# Substitutions in a nanobody against a bacterial NYN domain-containing protein

Target, a bacterial NYN domain-containing protein: MIKKIFAIDLTPCEIVARDQGHQYFPLEAMRTLIAGDDVDLIETVVTLVERVADDNAESIASNRVNFTRKQHALEDAGARVIRAPAKRLPDGGFKQSDDQRLMIATLSLALRLRPDFLVLAAADGDFAPMVWELRDVGIRTEVMARPQMLASDLRRAAYSVIDLDEALNRVGGAR

Starting nanobody, numbered sequentially like the target: EVQLVESGGGLVQAGGSLRLSCVASGIDISDHGTAWYRQPPGNERDWVATILEDVKLYADSVKGRFTVSRDNAKNTLYLQMNSLEPEDTATYYCWDNDYDIWGQGTLVTVSS

Co-folded model of the target and the binder:
Amino acid sequence: MIKKIFAIDLTPCEIVARDQGHQYFPLEAMRTLIAGDDVDLIETVVTLVERVADDNAESIASNRVNFTRKQHALEDAGARVIRAPAKRLPDGGFKQSDDQRLMIATLSLALRLRPDFLVLAAADGDFAPMVWELRDVGIRTEVMARPQMLASDLRRAAYSVIDLDEALNRVGGAR
Amino acid sequence: EVQLVESGGGLVQAGGSLRLSCVASGIDISDHGTAWYRQPPGNERDWVATILEDVKLYADSVKGRFTVSRDNAKNTLYLQMNSLEPEDTATYYCWDNDYDIWGQGTLVTVSS
């Protein structure tokens, strides 16, 4: 049986899912799609960004409650959740989570568990060096992303690309 | 008290070299995923290099010029920076994934 790890940079995946009318990234249905009949999906890891809207205690408490609800929903769907605090930018916006948390967790799992494939749902080119290292040890990475969002260096490193829009369409009304 | 302390920054001419150190205290980083980041003036913090066990990963902009390493006996992360360019001017930070902690940073200025 083919062994796979599923690693998810949730923020870009949720953008695409929402564009297609999903309220959330449909993790359980996506895991089922990847597993099919002949895949042992041995681990699922997901990065979850914790946003701080402002510095007051009420906003921080509200964001913590929302984060915990989402974390539990992802864990119930079979994921190991990696917490990634958002950084405040000088212009008052928020920097997305640090890709390195997901990359380190994914790399550690892949080197230890030695799957046949990594399914990486991510678009950021910062993942490309990890994908190249995994290729050198015989682990093939299938990158799941909206093609227009996928960084060119990550696309070049990938064994194949799974069109995230097509995958979301196939899992249908899991909302 | 758990902390990371960077050192080795300074002013250097283009084409020169520097070696940065990040000493960890209160934790053992020998089997952690650890990384170097840099923040150019007025810009966001960018990833530079990561080390996990024997695996070393580099951003494209520094590949071939920078080398990350770790001395487990000294509990210290290093960044060897060669062929420095003015675009490498930044405050350099080390980061430990397991504790999610950052150092205070060390400034590197590369003059033309």
């Amino acid at each position: 049986m083919i062994k796979k790890i599923f690693a998810i940079d949730l923020t870009p995946c949720e953008i695409v899912a929402r564009d297609q009318g999903h309220q959330y990234f449909p993790l359980e249905a996506m895991r089922t799609l990847i597993a099919g009949d002949d895949v042992d999906l041995i681990e699922t890891v997901v990065t979850l960004v914790e946003r701080v809207a402002d510095d007051n205690a009420e906003s921080i408490a509200s964001n913590r409650v929302n984060f915990t609800r989402k974390q539990h929903a992802l864990e119930d769907a079979g994921a190991r959740v990696i917490r990634a605090p958002a950084k405040r930018l000088p212009d008052g916006g928020f920097k997305q989570s640090d890709d390195q948390r997901l990359m380190i967790a994914t790399l550690s799992l892949a080197l230890r568990l030695r799957p046949d494939f990594l399914v990486l749902a991510a678009a950021d080119g910062d993942f490309a060096p990890m994908v190249w290292e995994l290729r050198d040890v015989g682990i093939r990475t299938e990158v799941m992303a909206r093609p227009q969002m996928l960084a060119s260096d990550l696309r070049r490193a990938a064994y194949s690309v799974i069109d995230l829009d097509e995958a979301l369409n196939r899992v249908g009304g899991a909302r | 008290e758990v902390q990371l302390v960077e050192s080795g920054g300074g002013l250097v001419q283009a084409g020169g070299s520097l070696r940065l150190s990040c000493v960890a205290s209160g934790i053992d980083i020998s089997d952690h995923g650890t990384a170097w980041y840099r923040q150019p003036p007025g810009n966001e913090r960018d990833w530079v290099a990561t080390i996990l066990e024997d695996v070393k990963l580099y951003a494209d902009s520094v590949k071939g010029r920078f080398t990350v390493s770790r001395d487990n006996a000294k509990n210290t992360l290093y960044l060897q920076m060669n062929s420095l360019e003015p675009e490498d001017t930044a405050t350099y930070y080390c980061w430990d994934n397991d504790y999610d902690i950052w150092g205070q940073g060390t400034l590197v200025t590369v003059s033309s």

All structures and binding outcomes here are computed predictions, not measurements.

## 1. G33Y+Y58D+N97H

Against the starting design, G33Y+Y58D+N97H loses heavily on predicted affinity. Originally, binder N97 in CDR3 rests against target I104, while G33 in CDR1 and Y58 in CDR2 only graze target I104 and P129, respectively. The candidate cannot be placed reliably, and no single substitution can be blamed.

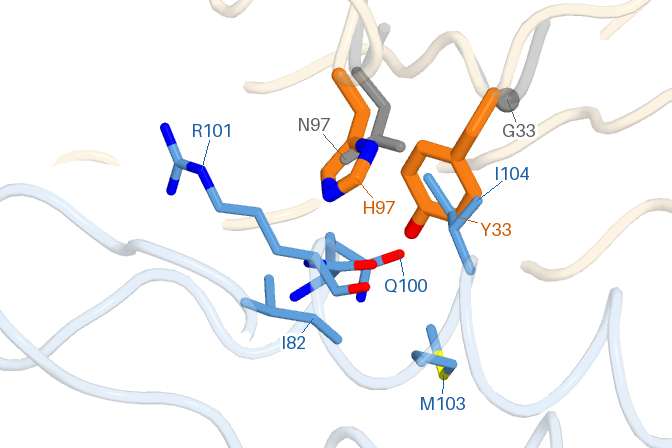
N97H and G33Y are overlaid on the earlier pose near target R101 and I104, with old side chains gray, new ones orange and target residues blue. Only one of the repeated predictions is pictured each time, with dashes for its possible hydrogen bonds; the discussion ignores those that don't recur across predictions.

## 2. L52H+D98E+D100N

With L52H+D98E+D100N, the binder is predicted to far outperform the starting design. In CDR2, L52 lay against target L107 and S108, whereas H52 hydrogen-bonds to S108 and contacts L111. In CDR3, D98 had no steady partner, but the longer E98 forms a salt bridge with target R112. N100 gives up the salt bridge from D100 to target R101.

The pose also shifts. Binder D31 gains a backbone hydrogen bond to target R112, and binder E53 pairs with target R114. Binder D60 escapes the like charge of target D153, while binder Y37 and L57 lose target Q100 and E133, respectively. Credit cannot be divided among the substitutions, and all are carried forward.

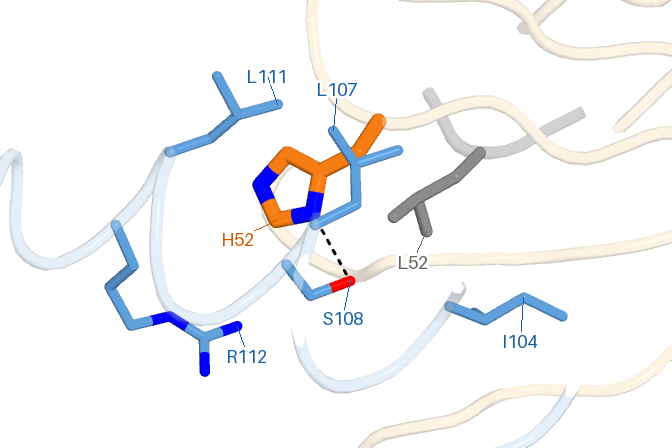
L52H is shown with target L107, S108, L111 and R112.

## 3. K56E+E98Q+N100K

Relative to the best design so far, K56E+E98Q+N100K makes a much poorer predicted binder, with no dependable pose. Binder K56 was only marginally near target E133, and N100 near target R101. The substitutions could bring like charges together at both sites while removing E98's salt bridge to target R112, but their effects are not separated.

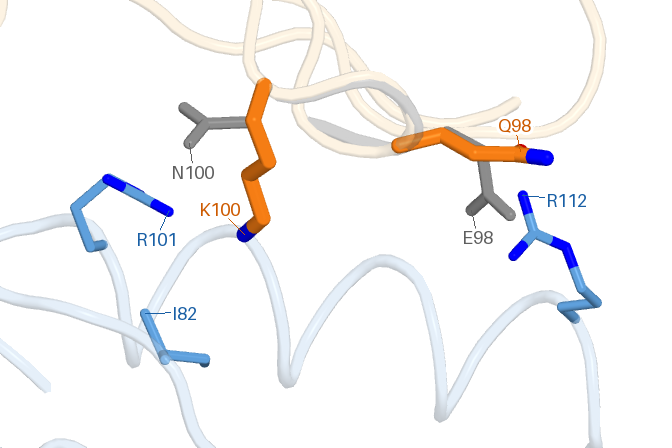
N100K and E98Q are overlaid on the earlier pose with target I82, R101 and R112.

## 4. A35P

A35P loses to the best design so far on predicted affinity. In CDR1, P35 meets target I104 more fully than alanine did. However, binder D31 and H52 lose their hydrogen bonds to target R112 and S108, and binder T50 leaves I104. Proline may distort the backbone that supports these contacts.

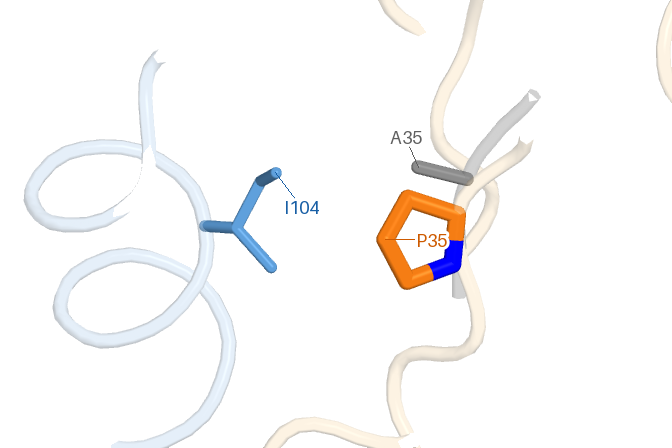
A35P is shown beside target I104.

## 5. T50M

With T50M, the binder is predicted to perform about like the best design so far. T50 in CDR2 sits against target I104, and methionine keeps that contact while reaching target L107. This hydrophobic patch appears to accept a longer nonpolar side chain without rewarding it, and T50 is retained.

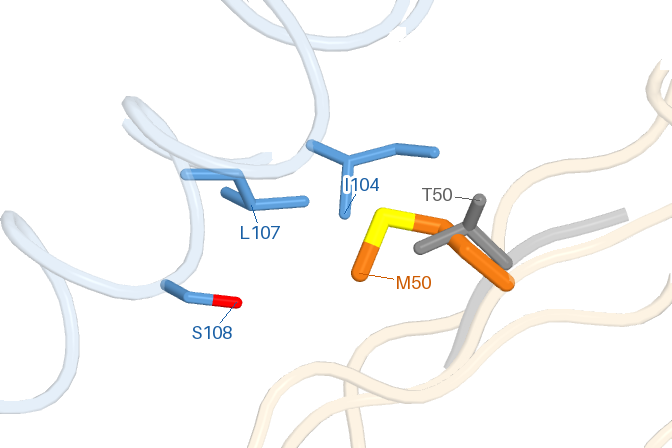
T50M is shown with target I104, L107 and S108.

## 6. T50D

T50D makes a far weaker predicted binder than the best design so far. No reliable complex emerges. Since threonine and methionine both fit against target I104, the likely cost is burying a charge on a nonpolar surface.

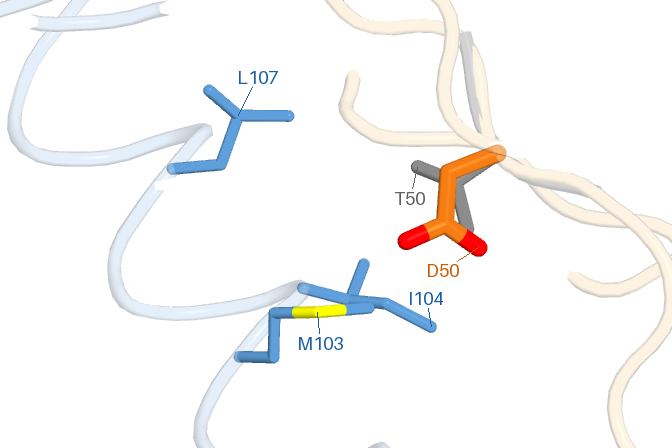
T50D is overlaid on the earlier pose with target M103, I104 and L107.

## 7. N97S

Against the best design so far, N97S loses by a wide margin on predicted affinity. Binder N97 lies against target I104, whereas the shorter serine only brushes I104 and S108. Asparagine probably fills a space against this helix that serine leaves open.

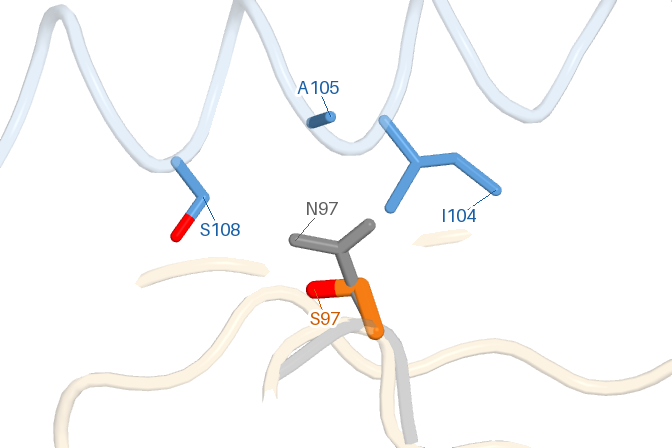
N97S is shown with target I104, A105 and S108.

## 8. A35W+W95D+N97L

With A35W+W95D+N97L, the binder is expected to fall far below the best design so far. Binder W95 in CDR3 covered target R101 and I104, with N97 also against I104 and A35 just reaching it. The candidate has no trustworthy pose. Crowding at position 35 and replacing an aromatic ring with a charge are plausible causes, though neither is isolated.

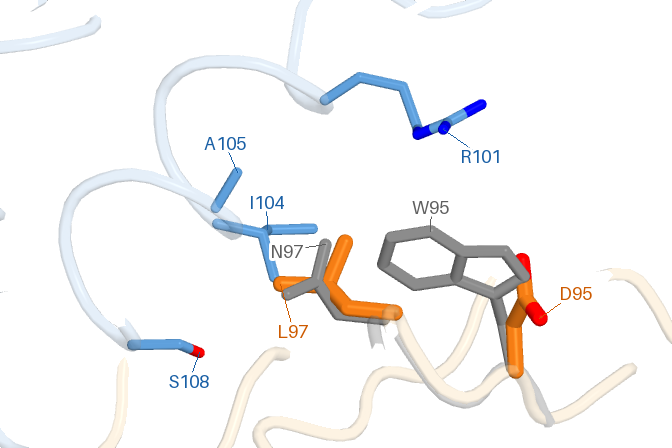
N97L and W95D are overlaid on the earlier pose with target R101, I104, A105 and S108.

## 9. G33Q

G33Q yields a much poorer predicted binder than the best design so far. Binder G33 makes only slight contact with target S108, yet glutamine leaves the complex unresolved. There may be no room for a side chain here, or CDR1 may need glycine's backbone freedom.

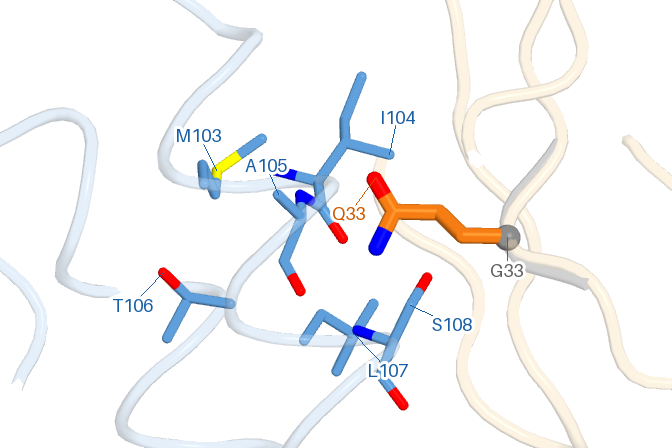
G33Q is overlaid on the earlier pose beside target residues M103 to S108.

## 10. D31A

D31A trails the best design so far in predicted affinity. Binder D31 in CDR1 made a backbone hydrogen bond to target R112, while A31 has no steady contact. Binder H52 also loses its hydrogen bond to target S108, and E98 gains one. Alanine has the same backbone atoms, so aspartate may help indirectly, by positioning the loop or complementing the arginine's charge.

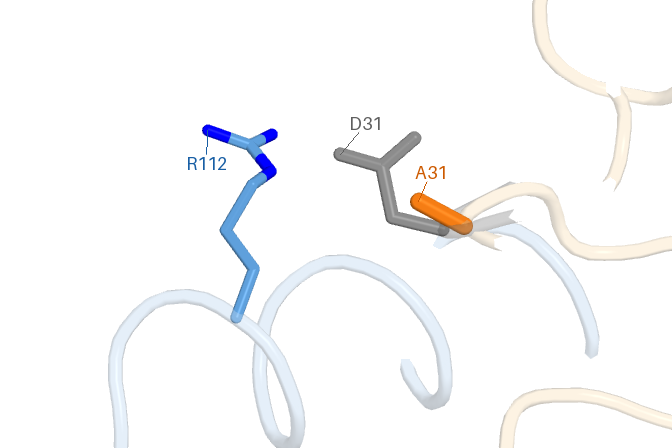
D31A is shown beside target R112.

## 11. G33T+L57N+N100W

With G33T+L57N+N100W, the modelled binder greatly underperforms the best design so far and finds no convincing pose. Binder L57 in CDR2 lay against target M103, P129 and M130, a nonpolar patch ill suited to asparagine. G33 and N100 only skimmed target S108 and R101. Losing the glycine might suffice, as with G33Q, but the contributions are unresolved.

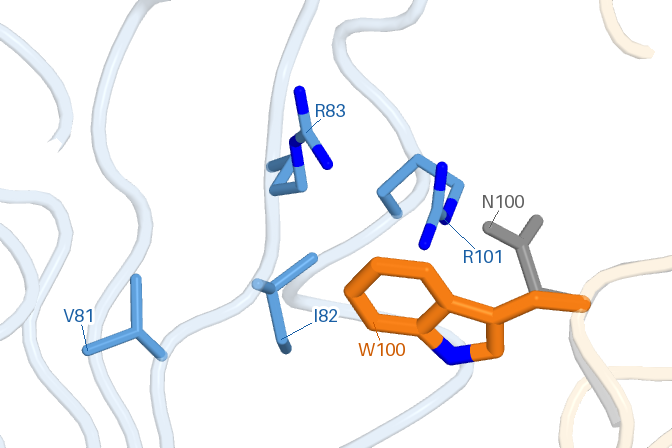
N100W is overlaid on the earlier pose with target V81, I82, R83 and R101.

## 12. E53Q

Relative to the best design so far, E53Q makes a better predicted binder. In CDR2, E53 formed a salt bridge with target R114. Q53 hydrogen-bonds to R114 instead and also to the backbone of target L111. An amide can donate as well as accept hydrogen bonds, which probably suits this helix end better than a carboxylate. E53Q is carried forward.

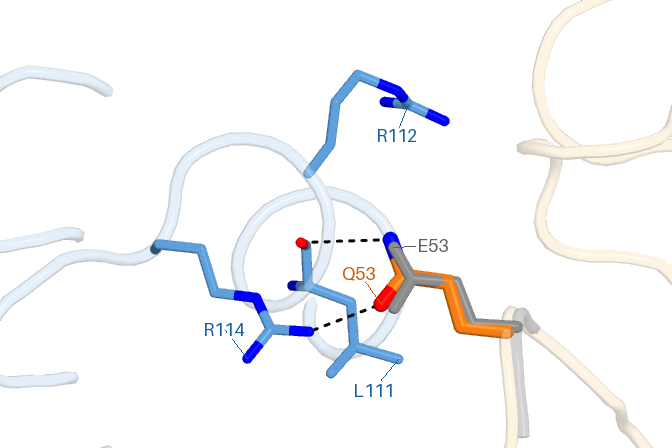
E53Q is shown with target L111, R112 and R114.

## 13. H32Y

H32Y falls far behind the best design so far on predicted affinity. Either residue at this CDR1 position only grazes target S108 and R112, so direct contacts do not explain the result. Binder L57 gains contact with target L107, but binder D31 and H52 lose their hydrogen bonds to R112 and S108. The larger ring may displace its neighbors.

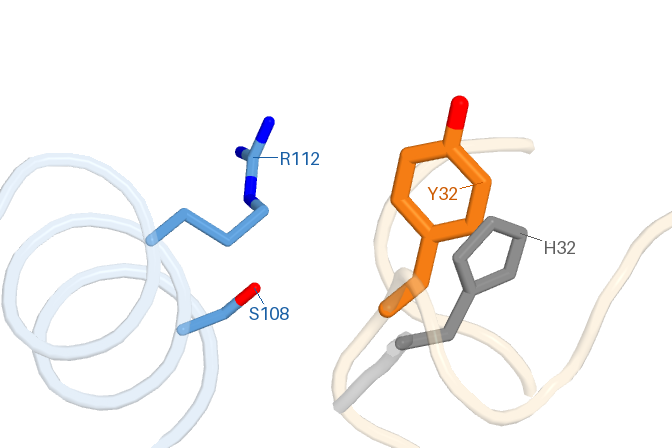
H32Y is shown with target S108 and R112.

## 14. L57I+W95Y+N100Y

With L57I+W95Y+N100Y, the binder is predicted to underperform the best design so far. I57 keeps leucine's contacts with target M103, P129 and M130. Y95 retains target I104 but loses R101, and Y100 trades a marginal contact with R101 for equally faint ones with target V81 and I82. Binder framework residue E44 also stops resting against target K87. The smaller ring at position 95 may contribute, but is not tested alone.

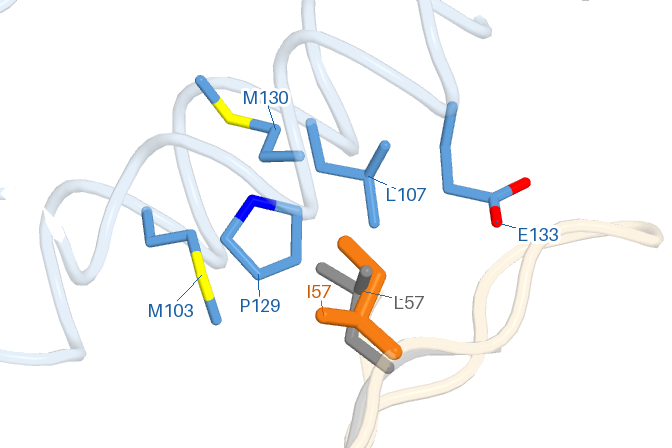
L57I is shown with target M103, L107, P129, M130 and E133.

## 15. T50R+W95L+E98R

T50R+W95L+E98R makes a much weaker predicted binder than the best design so far, and its placement is uncertain. Binder T50 and W95 both contacted target I104, and E98 paired with target R112. The candidate brings charge toward the nonpolar patch, removes an aromatic ring and sets arginine against arginine, any of which could matter.

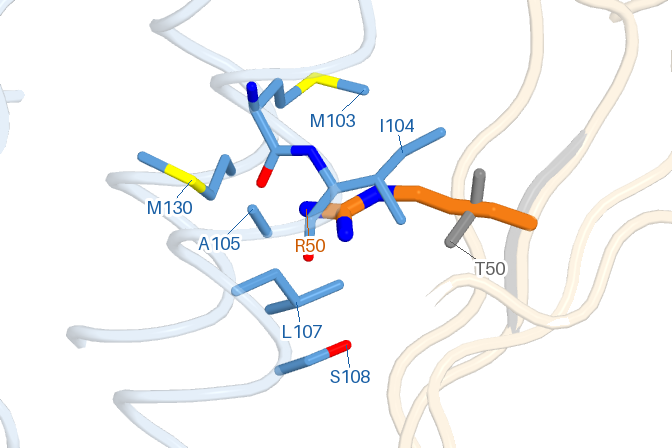
T50R is overlaid on the earlier pose with target M103, I104, L107 and M130.

## 16. G33D

Against the best design so far, G33D loses heavily on predicted affinity, with no credible pose. In the design carrying Q53, the backbone of binder G33 hydrogen-bonds to target S108. Such a close approach probably leaves little space for a side chain, consistent with the results for glutamine alone and for tyrosine and threonine in combinations.

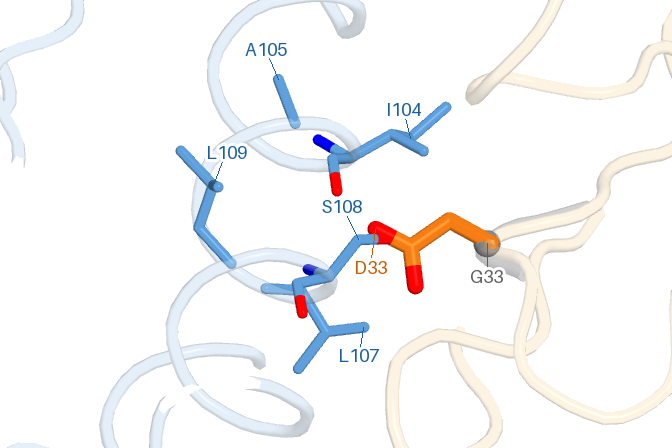
G33D is overlaid on the earlier pose with target I104, A105, L107 and S108.

## 17. D31E+A35L+H52K

With D31E+A35L+H52K, the binder is predicted to perform far worse than the best design so far. Binder D31 made a backbone hydrogen bond to target R112, A35 lay at the edge of target I104, and H52 engaged target S108 and L111. No dependable complex is obtained. Lysine may replace the histidine ring poorly and leucine may crowd I104, but neither effect is isolated.

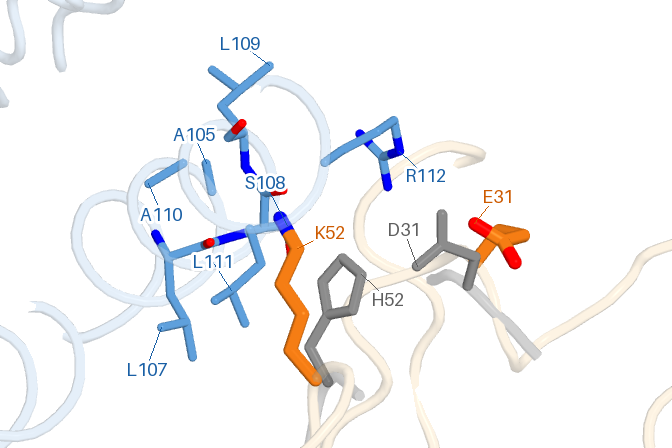
H52K and D31E are overlaid on the earlier pose with target L107, S108, L111 and R112.

## What the predictions favor

The best design overall is candidate 12, which carries L52H+E53Q+D98E+D100N. It is predicted to bind far better than the starting design, and its interface is modelled with confidence.

Final sequence: EVQLVESGGGLVQAGGSLRLSCVASGIDISDHGTAWYRQPPGNERDWVATIHQDVKLYADSVKGRFTVSRDNAKNTLYLQMNSLEPEDTATYYCWDNEYNIWGQGTLVTVSS

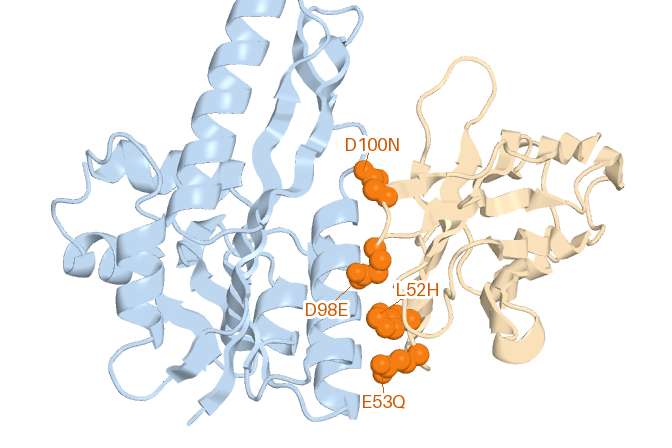
The final complex shows the target in pale blue, the binder in pale orange and the side chains that differ from the start as orange spheres.

The predictions favor a binder that covers the target helix from Q100 to R112. Binder W95, N97 and an uncharged residue at position 50, threonine or methionine, surround target I104. Binder L57 lies on the nonpolar patch of target M103, P129 and M130, and V55 meets target L107, L111 and E133. The binder framework contributes W47 against target Q100 and M103, a hydrogen bond from Y37 to target D98, and a salt bridge from E44 to target K87.

Toward the helix end, the favored contacts are polar. Binder H52 and the G33 backbone hydrogen-bond to target S108, while the D31 backbone and acidic E98 engage target R112. H52 and E98 arrived together with N100, so their individual value remains uncertain. At binder position 53, an amide reaching target L111 and R114 is preferred to a carboxylate.

The predictions argue against a side chain at binder position 33, aspartate at 50, serine at 97, alanine at 31, tyrosine at 32 and proline at 35. The last three all cost the hydrogen bonds from binder D31 to target R112 and from binder H52 to target S108, which suggests preserving the shape of CDR1 before seeking more contact.